# Reshaping a minibinder against an Azospirillum LysR regulator

The target, a LysR family transcriptional regulator from Azospirillum, possibly a single domain of it: MTRLRIRIDFDTGGSVGPGKIMLLERIRETGSISAAARTLDMSYRRAWLLVDDLNRIFAEPVVSAAVGGKHGGGTALTAFGERVIEHYRAVERDAFAATTPRLEALEGMLNAGYGAGSNPADDGSFSGDPGLKPGCKPA

The starting binder, 83 residues long: MEEIIEEYEFIFYGTLMMLRQKYPKPESQRGVDELRAMIERYVKELRAKPGLSPEEVRRSLDEFKAIWFREVRKKRKEFEALQ

Co-folded model of the target and the binder:
């Protein structure tokens, strides 16, 4: 299925794309940056840098240290972070719906034989996001 | 090697997140950036040394951790004065 990947570049200099949003969704699911990073095959350091950037891009933190506090126990997606995810996914949905006729036209222009040799169509999901890198290597 | 480094990075970056949240003033945030730069410089240098045993890596990181937390304490005094 054709997928649309969107990077939003704000006039303040920050950017948000599917990789940063996927990281936030995994933090919501797992309750920690470390566990989220593992589900994305990403180093803890890389995930931390992406969260740090997101917390600076927006007026309020999207992720905060959880209450266990003195040494930074867990982390939690904030209510503000939930709204960031919701708006981003709405942008994706609305853009896809609005551009379906154009996407269908481009699909009709494709080389039908391209996939016969193997297709790495998903290899760019993290590379489209500034600062997002492929995950960490296992030891 | 990388597993050991990641254990220590968890401690260091966890501390940085707490500091960013507790001391939001721009002057304090620049100080937190300086603490992060220390980590990144040290870990880059550590990775550049081939042939270290796991015990040598851990000893080096323990020594750095002591130095780094001393700097954290100095920075926190500065941040508190700014609050």
């Amino acid at each position: 299925m054709t997928r649309l990947r969107i990077r939003i570049d704000f006039d303040t200099g920050g950017s948000v794309g599917p990789g940063k949003i996927m990281l936030l969704e995994r933090i919501r699911e797992t309750g920690s940056i470390s566990a989220a990073a593992r589900t994305l095959d990403m180093s803890y350091r890389r995930a931390w840098l992406l969260v740090d950037d997101l917390n600076r891009i927006f007026a309020e933190p999207v992720v905060s240290a959880a209450v266990g506090g003195k040494h930074g126990g867990g982390t939690a997606l904030t209510a503000f972070g939930e709204r960031v995810i919701e708006h981003y996914r709405a942008v994706e949905r609305d853009a896809f719906a609005a551009t379906t006729p154009r996407l269908e036209a481009l699909e009709g222009m494709l080389n039908a034989g391209y996939g016969a040799g193997s297709n790495p169509a998903d290899d760019g999901s993290f590379s489209g996001d500034p600062g997002l890198k492929p995950g960490c290597k296992p030891a | 090697m990388e597993e050991i480094i990641e254990e220590y990075e968890f401690i260091f970056y966890g501390t940085l997140m707490m500091l960013r949240q507790k001391y939001p003033k721009p002057e304090s945030q620049r100080g937190v950036d300086e603490l992060r730069a220390m980590i990144e410089r040290y870990v880059k240098e550590l990775r550049a040394k081939p042939g270290l045993s796991p015990e040598e890596v851990r000893r080096s990181l323990d020594e750095f951790k002591a130095i780094w937390f001393r700097e954290v304490r100095k920075k926190r005094k500065e941040f508190e004065a700014l609050q």

The target site combines helical residues, including S34, Y44, R45, W48, D52 and R56, with strand residues such as S64 and A65. The binder lays helix 1 across it, with Y13 against the target's Y44, R45 and W48, while helix 2 contributes R36 and E40.

All structures and binding effects here are inferred by computation, not observed. Each design is built on, and compared with, the best one so far, called the parent. Mutations always refer to the binder.

## The edge around the target's D52 and A65

Under M18L+R20K+E40D, interaction with the target is predicted to be favoured. Binder M18 had no steady contact, whereas L18 grazes the target's A65, G69 and K70. K20 keeps arginine's salt bridge to target D52, adds contact with W48 and no longer crowds the positive R56. The shorter D40 still pairs with target R45, and binder Y13 gains a hydrogen bond to that arginine. The credit cannot be divided, and all three mutations pass into the new parent.

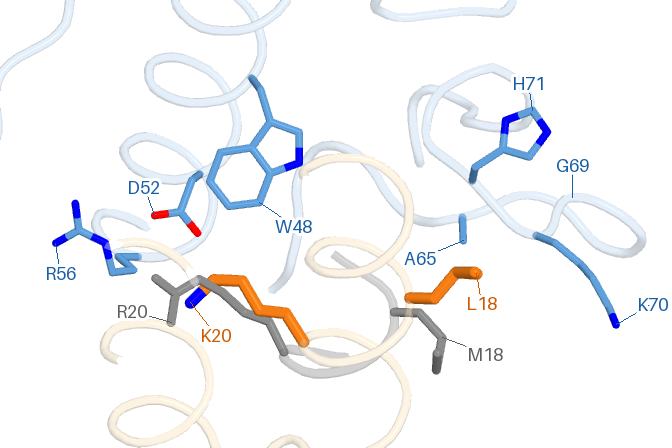
R20K and M18L near target W48, D52, R56 and A65, with old side chains gray, new ones orange and target residues blue. Only one of the repeated predictions is pictured each time, with dashes for its possible hydrogen bonds; the text follows the consensus of the predictions, so the two can differ.

Predicted affinity after K20R+Q21N+D40I stands far below the parent's. The model cannot place this design reliably, so only the old contacts guide us. Isoleucine cannot reproduce D40's salt bridge to target R45, and asparagine may be too short for Q21's hydrogen bond to the target's A65 backbone. These are likelier causes than R20, which the starting binder already carried.

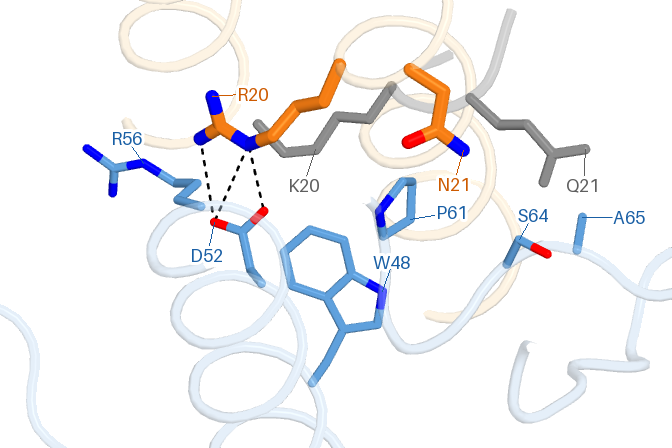
K20R and Q21N beside target W48, D52, S64 and A65.

As a result of M17L+L18Q+K20N, computed affinity decreases sharply, and the binding geometry becomes uncertain. Neutral asparagine cannot replace K20's salt bridge to target D52. Meanwhile, a branched leucine replaces the flexible methionine against target W48, and position 18 turns polar. Any of these could contribute, and the parent stays.

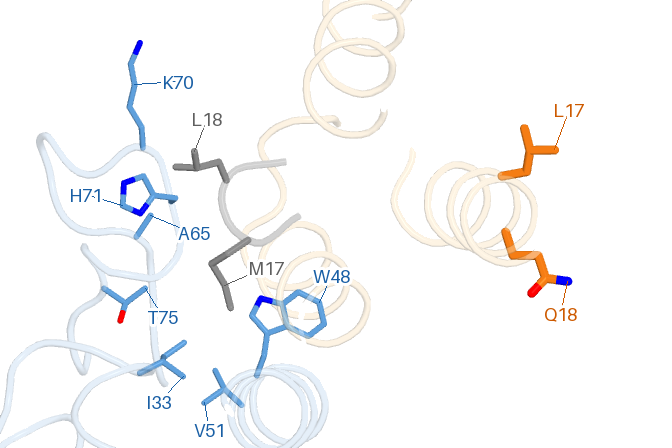
M17L and L18Q laid onto the earlier design's pose, near target W48, V51, A65 and K70.

## Helix 1 along the target's S34, Y44 and W48

Judged against the parent, the F10Q+K25A design's modelled hold on the target is firmer. Binder F10 rested against target S34, Y44 and G73. Q10 keeps the first two contacts and adds a hydrogen bond to S34, a polar partner that a phenyl ring serves poorly. Binder E6 now meets target Y44 and hydrogen-bonds to its backbone, and L18 settles against A65. Loop position 25 makes no steady contact either way, so Q10 is the more plausible cause, though it is not tested alone. Both mutations are carried forward.

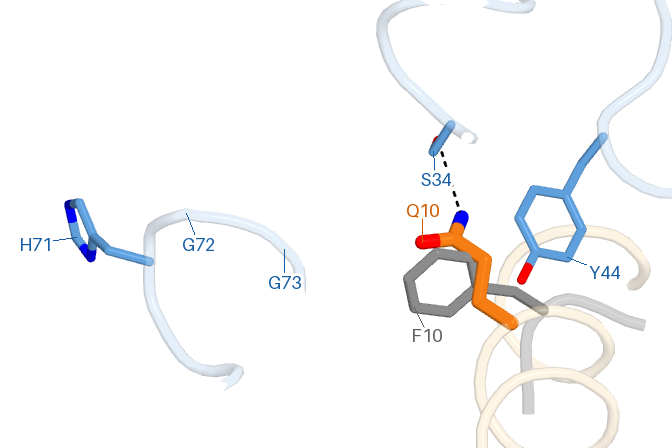
F10Q beside target S34, Y44 and G73.

If Q10N+L16K+M17K is engineered into this binder, the target is expected to find it a far looser partner. No trustworthy arrangement emerges. Binder L16 and M17 both lay against target W48, and lysines there probably bring charge to a surface that suits hydrocarbon. The shorter N10 may also fall short of target S34.

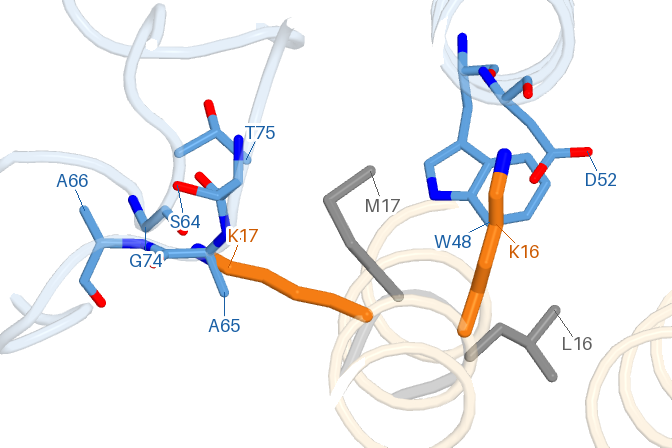
M17K and L16K laid onto the earlier design's pose, near target W48, D52 and A65.

For the Q10R+Y13G design, predicted affinity declines steeply, with no dependable placement on the target. Glycine removes the ring that spanned target Y44, R45 and W48, along with the side chain's ability to hydrogen-bond, and it tends to destabilize helices. Arginine also puts a long, charged group where glutamine met target S34.

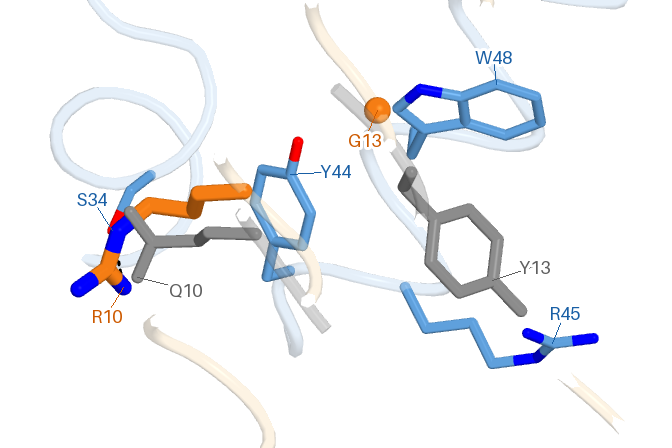
Q10R and Y13G beside target S34, Y44, R45 and W48.

Under E6D+E9D+Y13W, interaction with the target is predicted to be strongly disfavoured. The mutations look conservative, yet the model finds no convincing way to dock the design. Each aspartate is a carbon shorter than the glutamate that reached target Y44. Tryptophan remains aromatic but is bulkier than tyrosine and lacks its hydroxyl. Staying within a chemical class need not preserve reach or shape.

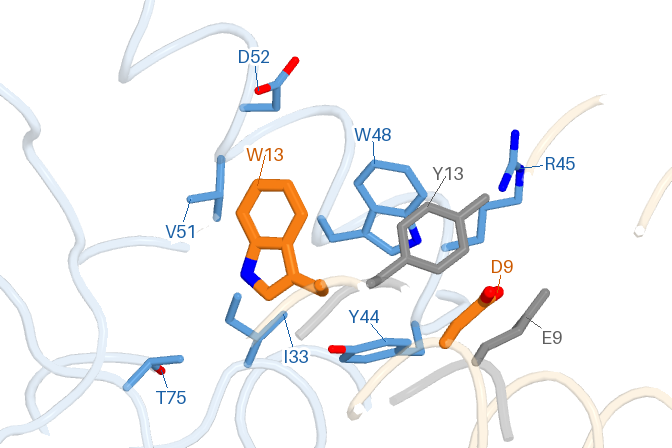
Y13W and E9D near target Y44, R45 and W48.

## Both helices around the target's R45 and W48

Predicted affinity after K20R+R36M+K44A stands above the parent's. Binder R36 touched target W48 and L49 but sat close to the positive R45. M36 keeps the W48 contact without that charge, which plausibly relieves repulsion. R20 preserves the salt bridge to target D52, although it again lies near R56, so that proximity is evidently tolerable. Binder position 44 has no steady contact before or after. No mutation is isolated, and all three join the parent.

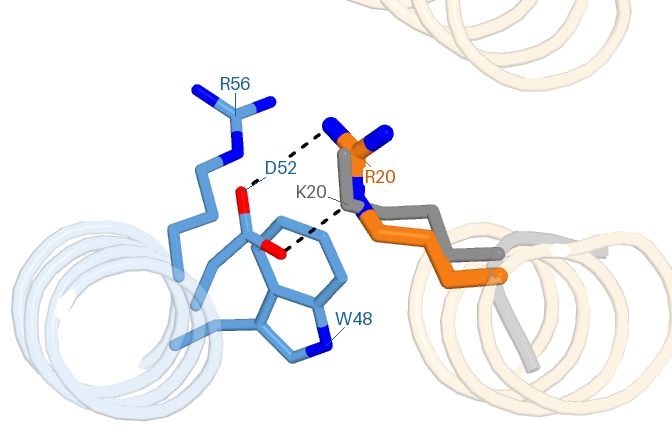
K20R beside target W48, D52 and R56.

As a result of E9K+Y13N+R20Y, computed affinity decreases greatly, and the model cannot say how the chains meet. Asparagine is too small to cover the target surface under binder Y13, and tyrosine at 20 cannot form the salt bridge to target D52. Lysine at 9 also brings positive charge toward the target's R45 region.

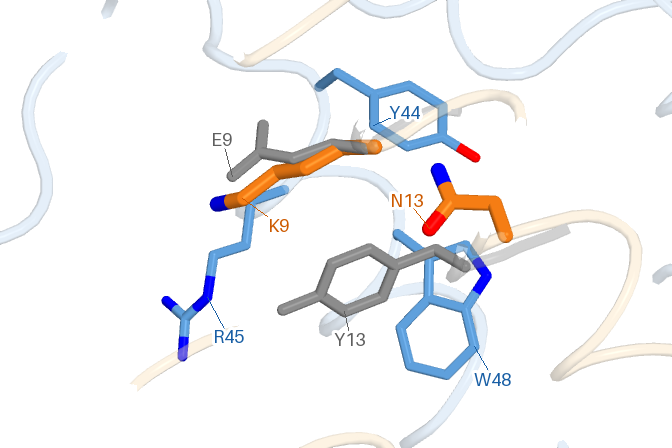
Y13N and E9K laid onto the earlier design's pose, near target Y44, R45 and W48.

Judged against the parent, the E9V+Q10W+Y13F design's modelled hold is much looser. Its position on the target is uncertain. Phenylalanine keeps the ring at 13 but drops the hydroxyl, the likely link to target R45. Tryptophan adds bulk beside target S34, and valine at 9 is short and poorly suited to a helix. With these alongside, the hydroxyl's own value cannot be determined.

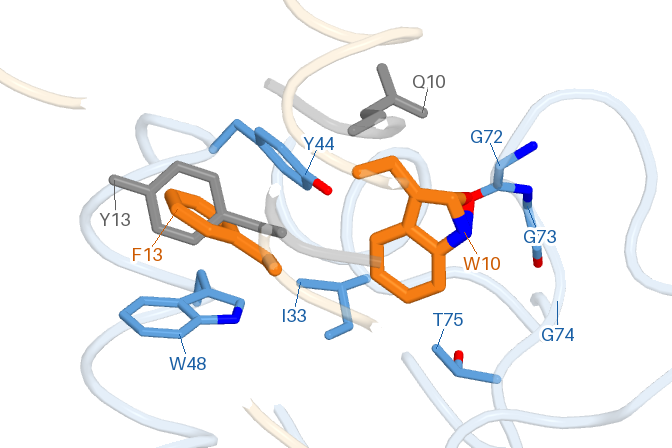
Q10W and Y13F near target I33, Y44 and W48.

If E9T+M36I is engineered into this binder, the target is expected to find it a looser partner. T9 touches target R45 instead of Y44, I36 still meets W48, and binder Q10 loses its close packing with S34. Both new residues branch next to the backbone, which may shift the helices or suit them less well. The parent keeps E9 and M36.

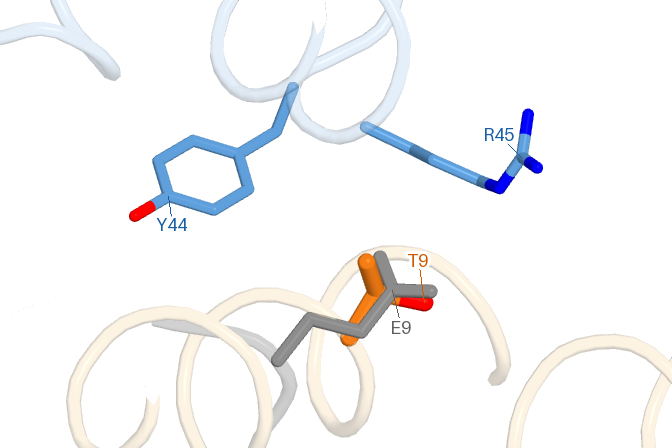
E9T beside target Y44 and R45.

## From the target's A65 across to Y44

For the Q10L+R20V+Q21L design, predicted affinity declines markedly. Some nonpolar contacts appear: V20 meets target W48, L21 adds A65 to S64, and binder M17 reaches V51. However, the hydrogen bond to target S34 and the salt bridge to D52 disappear, and binder E6 and E9 let go of Y44. Extra hydrophobic contact apparently does not repay these losses.

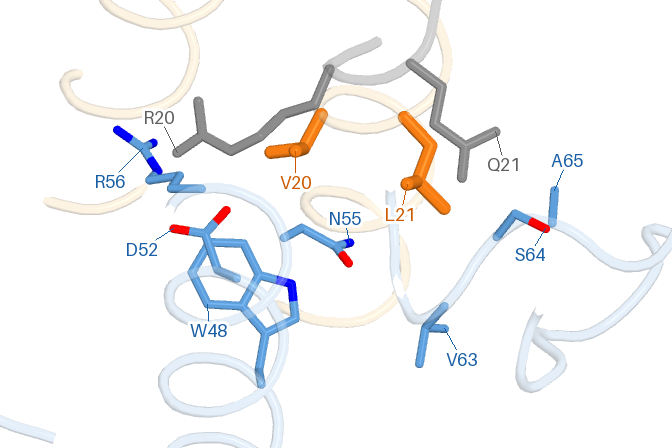
Q21L and R20V near target W48, D52, S64 and A65.

Under E9A+L18N+D40G, interaction with the target is predicted to be heavily disfavoured. A9 only skims target Y44, N18 only skims A65, and G40 gives up the salt bridge to R45. Binder E6 picks up target S43, but the unmutated Q10 loses S34, hydrogen bond included. Trimming supporting residues seems able to disturb contacts beyond the mutated positions.

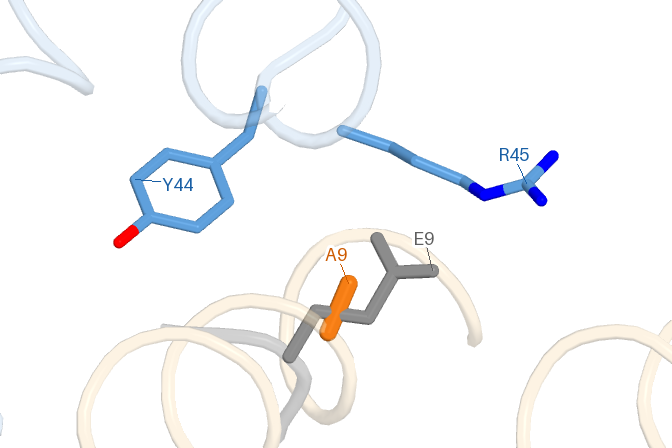
E9A beside target Y44 and R45.

Predicted affinity after L18H+Q21Y+D33E stands far below the parent's. Binder L18 and Q21 touched target A65 and S64, while the rings replacing them find no steady contact. Binder position 33 stays out of contact, and Q10 fits less closely against target S34. The rigid rings may suit the target's strand poorly, since their added size buys no interaction.

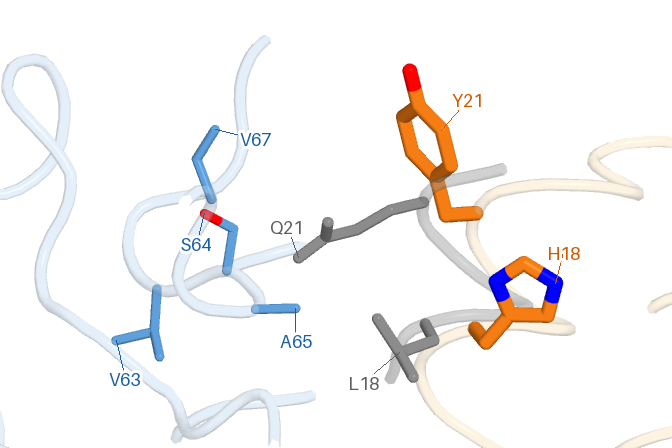
Q21Y and L18H near target V63, S64, A65 and V67.

As a result of Q10N+Y13I+M36W, computed affinity decreases substantially, leaving no reliable model of the complex. Isoleucine is hydrophobic but offers neither tyrosine's flat face nor a hydroxyl for target R45. Asparagine again shortens the reach to target S34, and tryptophan at 36 may crowd target W48.

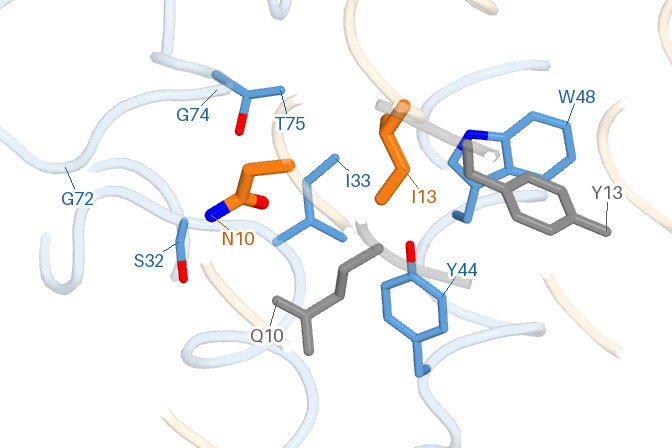
Y13I and Q10N near target I33, Y44 and W48.

Judged against the parent, the E9D+R20L+D40K design's modelled hold is far looser. L20 meets target W48 instead of pairing with D52, and K40 meets L49 instead of pairing with R45, so both salt bridges vanish. D9 only brushes target Y44 and R45. Binder Y13 also loses its hydrogen bond to R45, while Q10 and L18 ease away from target S34 and A65. Lost charge complementarity is a likely cause.

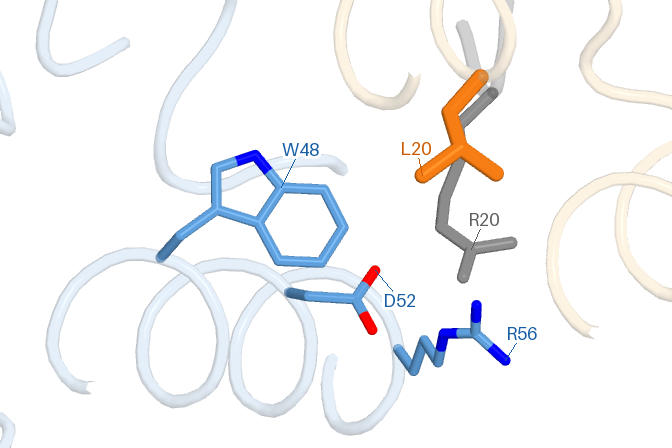
R20L beside target W48, D52 and R56.

If E6L+R20S+D33W is engineered into this binder, the target is expected to find it a much looser partner. L6 still touches target Y44 but cannot hydrogen-bond to its backbone as glutamate did, and binder E9 loses Y44. S20 hydrogen-bonds to target D52, probably a poor substitute for a salt bridge. W33 grazes target D52 and R56, and binder M17 and M36 gain target V51 and L49, apparently without making up the difference.

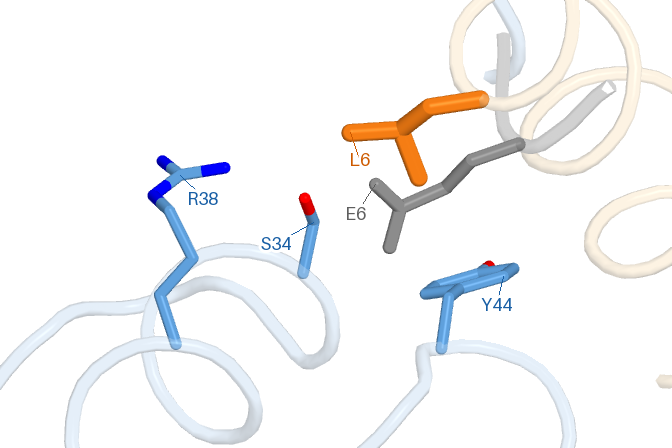
E6L near target S34, R38 and Y44.

## The interface as a whole

The best design is the parent formed by K20R+R36M+K44A. It differs from the start by F10Q+M18L+K25A+R36M+E40D+K44A, has a confidently modelled interface and is predicted to bind far better.

Its sequence: MEEIIEEYEQIFYGTLMLLRQKYPAPESQRGVDELMAMIDRYVAELRAKPGLSPEEVRRSLDEFKAIWFREVRKKRKEFEALQ

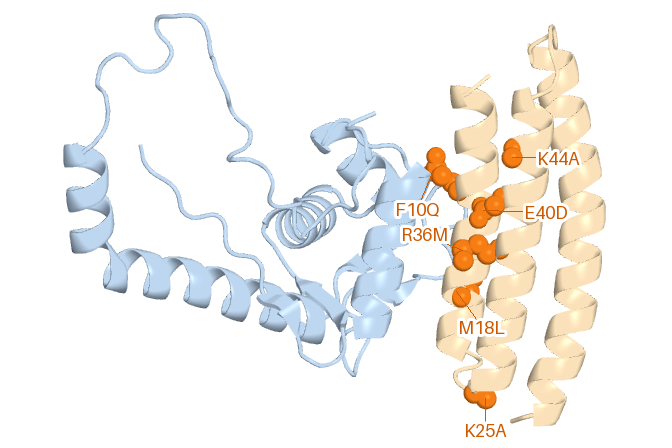
The final complex, with the target pale blue, the binder pale orange and side chains that differ from the start as orange spheres.

Because mutations come in groups, the preferences at single positions remain inferences. The predictions favour tyrosine at binder position 13, spanning the target's Y44, R45 and W48. Every design that replaces it loses a reliable placement. Around target W48, they favour the nonpolar L16, M17 and M36.

On either side, they favour matched charges: arginine or lysine at binder position 20 for target D52, and an acid at 40 for target R45. Toward one end, they favour Q10 hydrogen-bonding to target S34, with the long glutamates E6 and E9 reaching Y44. At the other, binder L18 and Q21 suit the strand at target A65 and S64.

The predictions argue against giving up either salt bridge, shortening the polar side chains that reach target S34 and Y44, putting lysines against W48 or rings against the strand, and trading well-placed polar bonds for more hydrophobic contact.